The target was a lipoprotein from an unclassified Agarivorans, possibly just one domain of it.

Target sequence: MFSVKNNIVWLAVLLGVTACNSDKPLTDQNYTLHSSYSIENLSNYPFSLSITLNQQVITLGASPFSGTIAPGERRSLLEFVDIANANNPPSASFEQLTIQADLGDGMRTVYQQVTDQDWQHTISSNSKENYLLTLVDADLAL

Starting nanobody (VHH), numbered sequentially along the chain: QVQLVESGGGLVQAGGSLRLSCAASGSISSALLVGWYRQAPGKQRELVAAIFRNGYTYYADSVKGRFTLSRDNAKNTVYLQMNSLKPEDTAVYYCNVAKSDFYWGQGTQVTVSS

The predicted pose of the binder on its target:
Amino acid sequence: MFSVKNNIVWLAVLLGVTACNSDKPLTDQNYTLHSSYSIENLSNYPFSLSITLNQQVITLGASPFSGTIAPGERRSLLEFVDIANANNPPSASFEQLTIQADLGDGMRTVYQQVTDQDWQHTISSNSKENYLLTLVDADLAL
Amino acid sequence: QVQLVESGGGLVQAGGSLRLSCAASGSISSALLVGWYRQAPGKQRELVAAIFRNGYTYYADSVKGRFTLSRDNAKNTVYLQMNSLKPEDTAVYYCNVAKSDFYWGQGTQVTVSS
């Protein structure tokens, strides 16, 4: 049994407002969605990432990125396919996402609480979605 | 980038069996999902069976116990064994491989007469 906590999903209706589309998620609980999550480091500092995934995502066979993200780099952190009619905002996929950087005075946490509004959400016509987190120097200030 | 060719569809009487095959032009061993969808006239396309990268398998409730999905990574081929077929299984069946994009076959018709 697959339970979708947000089966009344505003985002799925928003992008998929195409009447009579056979891929429309409102009528088919066997709908699949490819979800991907990226970070773009537009700061002058390398990022050290620590990622823990929600168990539901682990069950789908997902493995998160491990390592460092250089200045100017865009990196895919995670991707998976879900057999559900829901979107997968970052807060539903990451149990924890911690980004650390050394701003000249030692390693500091510069991002920790996954807030969905921080991510730019893009949906493609092939039942694909991407969430992009972009951080600049100003975002790293305490 | 990955081409998929389905075969094995056809006309069969209720209670019969069919085996669908899907040959992939590239490796399927790293795919996030390999599986089969179906679409009946006037209905939305639905996922019938899938194998995830970690080996977890999914079957739609309507086919559990009757359909068996398998794959042969060395041959880059996905199989759907369909037993105890019912008229409501009549549909076009599509092979699907999900990597960073979704790849689809052209579909194979399965028709189950009563």

Every structure and binding outcome here came from computation rather than experiment.

## Candidate 1: L32W

The binder's L32, in CDR1, packed against E79 and V81 on a target strand. With tryptophan in its place, the candidate ranked worse than the parent sequence and was discarded. No reliable pose emerged, possibly because the indole ring was too bulky for the space leucine filled.

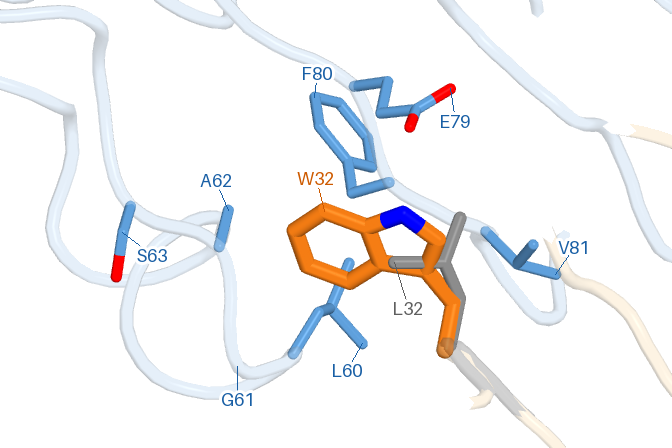
L32W laid onto the earlier pose, with the old side chain gray, the new one orange and target residues, including E79 and V81, blue. The close-ups each come from a single predicted structure, whose polar contacts are dashed; a bond that most other predictions lack is treated as absent in the text.

## Candidate 2: F102T

In CDR3, F102 rested against the target's H34, N126 and K128. Substituting threonine weakened the modelled interaction, so phenylalanine stayed. The complex could not be modelled with confidence; a small, polar side chain probably offered too little nonpolar surface.

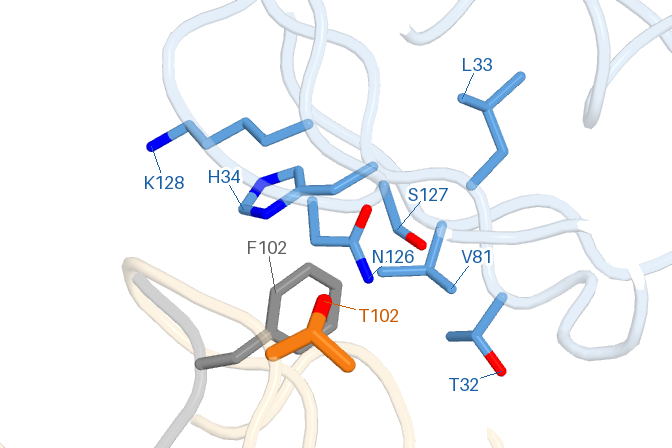
F102T with target residues including H34, N126 and K128.

## Candidate 3: F52L

F52, in CDR2, packed against the target's hydrophobic L60 and I83. The leucine candidate was predicted to bind worse and was dropped. Its placement was uncertain, suggesting that hydrophobicity alone could not replace a broad, flat ring.

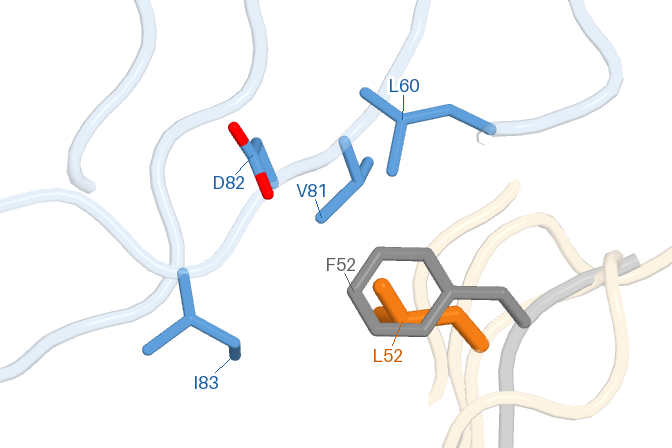
F52L with the target's L60, V81, D82 and I83.

## Candidate 4: L33M

The binder's L33, in CDR1, touched the target's V81. With methionine there, the modelled interface improved greatly, and this candidate became the parent sequence.

M33 still packed on V81. Elsewhere, the binder's N54 moved its hydrogen bond from the backbone of target T59 to that of I58, and F102 gained contact with target T32. The flexible, unbranched methionine may have let the surfaces settle together, although these contacts hardly explained so large a gain.

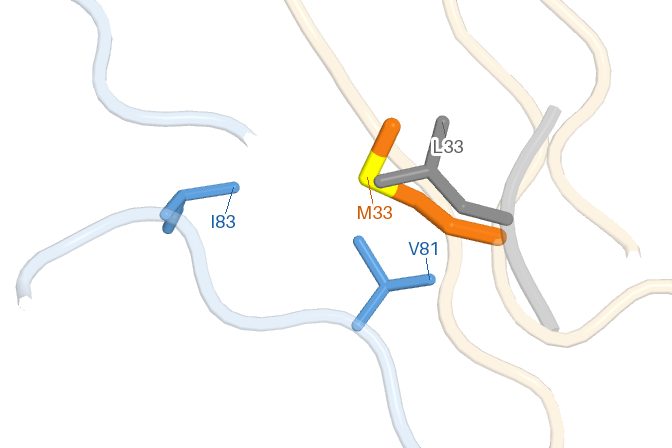
L33M with the target's V81 and I83.

## Candidate 5: F52W

Tryptophan was next substituted for the binder's F52, which lay against target L60 and I83. The modelled interaction got stronger, and the substitution was carried forward.

W52 preserved that packing and added a hydrogen bond to the backbone of target V81. The binder's N54 returned to the T59 backbone, and its Y56 gained contact with L60. Tryptophan probably suited the site because it combines a wide hydrophobic face with an NH donor, which phenylalanine lacks.

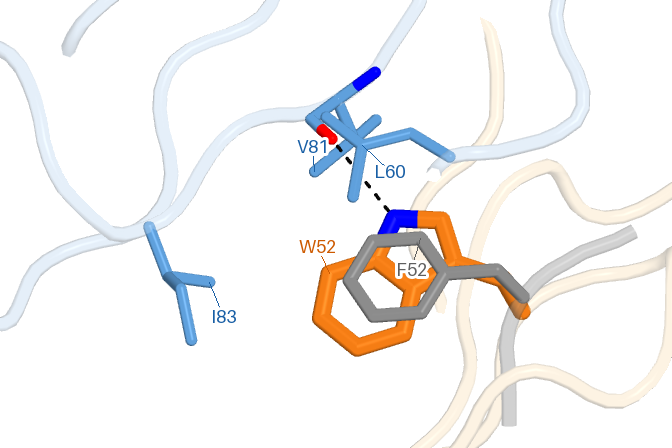
F52W with the target's L60, V81 and I83.

## Candidate 6: N54D

N54, in CDR2, hydrogen-bonded to the backbone of target T59 and packed against G61. Its aspartate counterpart scored far below the parent sequence and was rejected. No dependable pose was found. Aspartate has nearly the same shape but is charged and cannot ordinarily donate a side-chain hydrogen bond, so it may have been a poor partner for backbone carbonyls.

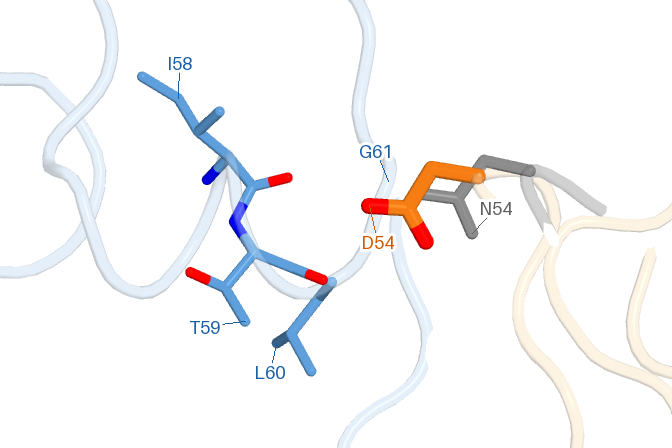
N54D with target residues I58 through G61.

## Candidate 7: F102I

By now the binder's F102 packed against target T32, L33, H34 and V81. Changing it to isoleucine left the ranking about the same, and the parent sequence was retained.

I102 touched target T32 and S127, while the binder's N96 gained a hydrogen bond to T32. Given the earlier threonine result, the position appeared to need nonpolar bulk, though not necessarily a ring.

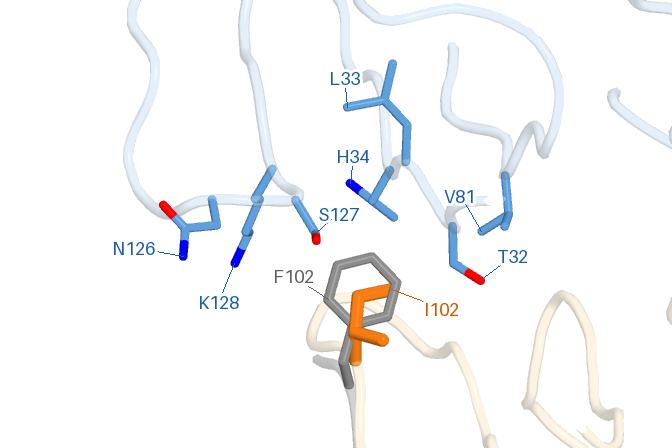
F102I with target residues including T32, H34 and S127.

## Candidate 8: Y56W

Y56, in CDR2, lay against T59 and L60 in a target helix. The modelled interface deteriorated when it became tryptophan, and the candidate was set aside.

W56 left those partners and only grazed target I83. New hydrogen bonds, from the binder's L47 backbone to the target's N30 backbone and from its K99 backbone to target H34, did not compensate. The larger ring probably fitted poorly against the helix.

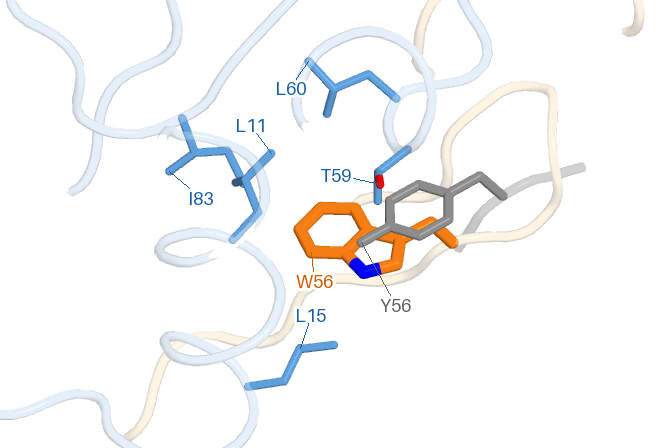
Y56W with target residues including T59, L60 and I83.

## Candidate 9: D101E

D101, in CDR3, formed a salt bridge with the target's K128. The glutamate candidate scored about level with the parent sequence and was not adopted. The salt bridge persisted, presumably because the flexible lysine could reach a carboxylate on either length of side chain.

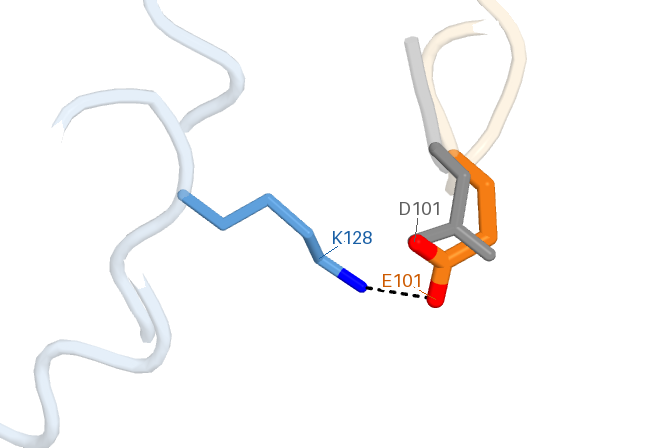
D101E with the target's K128.

## Candidate 10: W52V

The binder's W52 packed on target L60 and I83 and hydrogen-bonded to the V81 backbone. With valine substituted, the design was predicted to bind far worse, so tryptophan remained. The model gave no trustworthy pose. Valine was probably too short to span the hydrophobic patch, and its side chain could not supply the hydrogen bond.

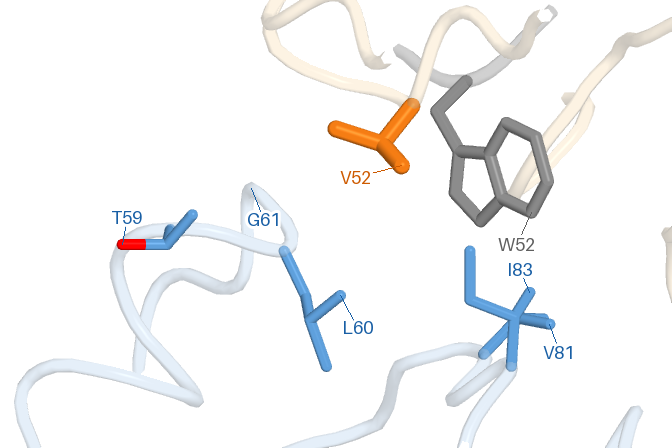
W52V with target residues including L60, V81 and I83.

## Candidate 11: Y58R

Y58, in CDR2, was at this stage packed against the target's I83. Substituting arginine produced a candidate that scored above the parent sequence and replaced it.

The pose shifted, and R58 also packed on I83. The hydrocarbon portion of arginine could plausibly maintain that contact while leaving its charged tip solvated. No new salt bridge appeared, however, and the contacts left the gain unexplained.

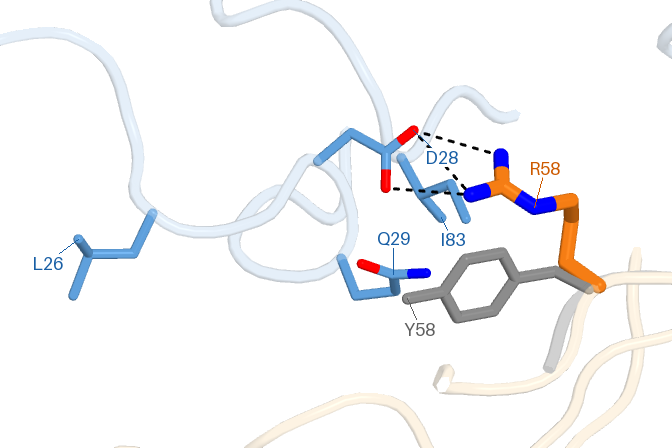
Y58R with the target's L26, D28, Q29 and I83.

## Candidate 12: W52M

In the new parent sequence, W52 still engaged target L60, I83 and the V81 backbone. Methionine at this position made the modelled interaction much weaker and was not kept.

M52 touched only L60, and the pose moved. The binder also lost the hydrogen bond from N54 to target T59, the packing of Y56 on L60 and the salt bridge from D101 to K128. Together with the leucine and valine results, this suggested that a rigid aromatic ring here positioned the wider interface.

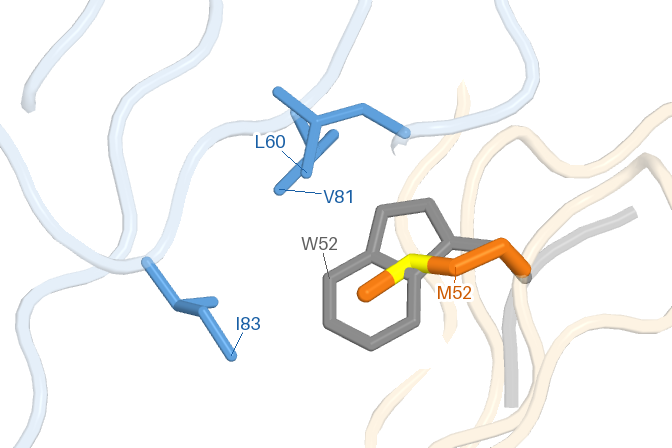
W52M with the target's L60, V81 and I83.

## Candidate 13: Y56W

Tryptophan was tried again in place of the binder's Y56, which contacted target T59 and L60, now with R58 nearby. The candidate ranked far worse and was discarded. W56 reached L60 but not T59. Losing that contact in both backgrounds suggested that the indole was the wrong shape for this surface.

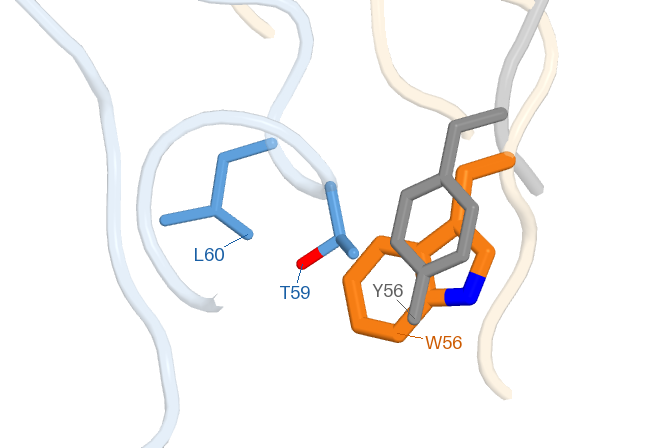
Y56W with the target's T59 and L60.

## Candidate 14: F102A

Alanine replaced the binder's F102, which covered target T32, L33, H34 and V81. Predicted binding was worse, and the parent sequence stood. The pose shifted, and A102 made no consistent contact with the target. A methyl group apparently could not provide the bulk that phenylalanine or isoleucine did.

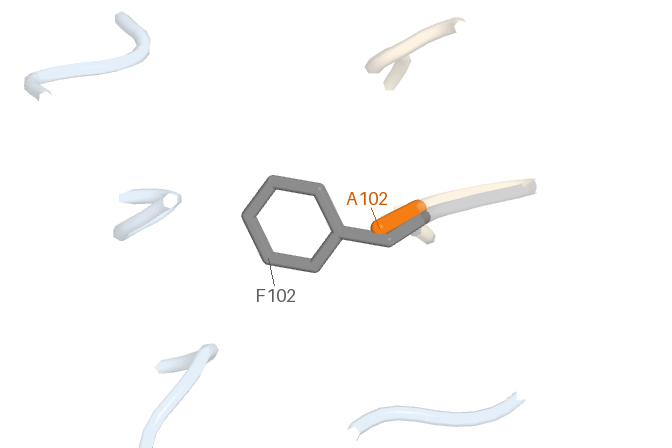
F102A with the old binder laid onto the new pose, where no target residue was close enough to be drawn.

## Candidate 15: Y56F

This substitution removed the hydroxyl from the binder's Y56, whose partners were target T59 and L60. The modelled interface deteriorated, so tyrosine was retained. F56 packed on the same residues, and the contacts therefore did not account for the loss. The hydroxyl may have helped through solvation or fine positioning of the ring.

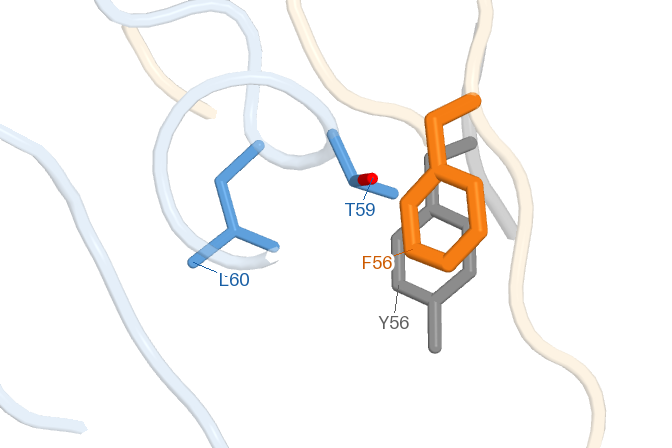
Y56F with the target's T59 and L60.

## The final design and the target's preferences

The best design carried L33M, F52W and Y58R. It ranked far better than the starting nanobody, and its interface was predicted with confidence.

Final sequence: QVQLVESGGGLVQAGGSLRLSCAASGSISSALMVGWYRQAPGKQRELVAAIWRNGYTRYADSVKGRFTLSRDNAKNTVYLQMNSLKPEDTAVYYCNVAKSDFYWGQGTQVTVSS

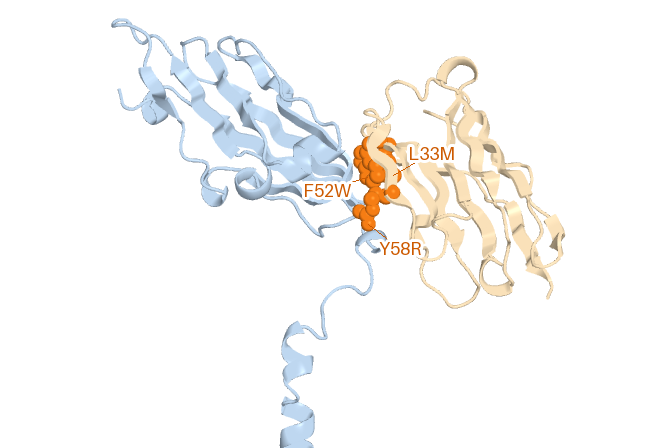
The final complex, with the target pale blue, the binder pale orange and the side chains that differ from the start shown as orange spheres.

The predictions favored close coverage of the target's hydrophobic L60, V81 and I83. On the binder, this meant tryptophan at 52 for both packing and a backbone hydrogen bond, methionine at 33, leucine rather than tryptophan at 32, and arginine over tyrosine at 58. Along the target's T59 to G61 stretch, they favored a neutral amide at binder position 54 and tyrosine at 56.

In CDR3, position 102 did best with a sizeable hydrophobic side chain near target T32, and either acidic residue at 101 paired with K128. The binder's Y37 and S100 backbone also hydrogen-bonded to T32 and K128, respectively, but neither position was varied.

The substitutions to avoid, according to the predictions, were nonaromatic residues at 52, aspartate at 54, tryptophan at 32 or 56, phenylalanine at 56, and small side chains at 102.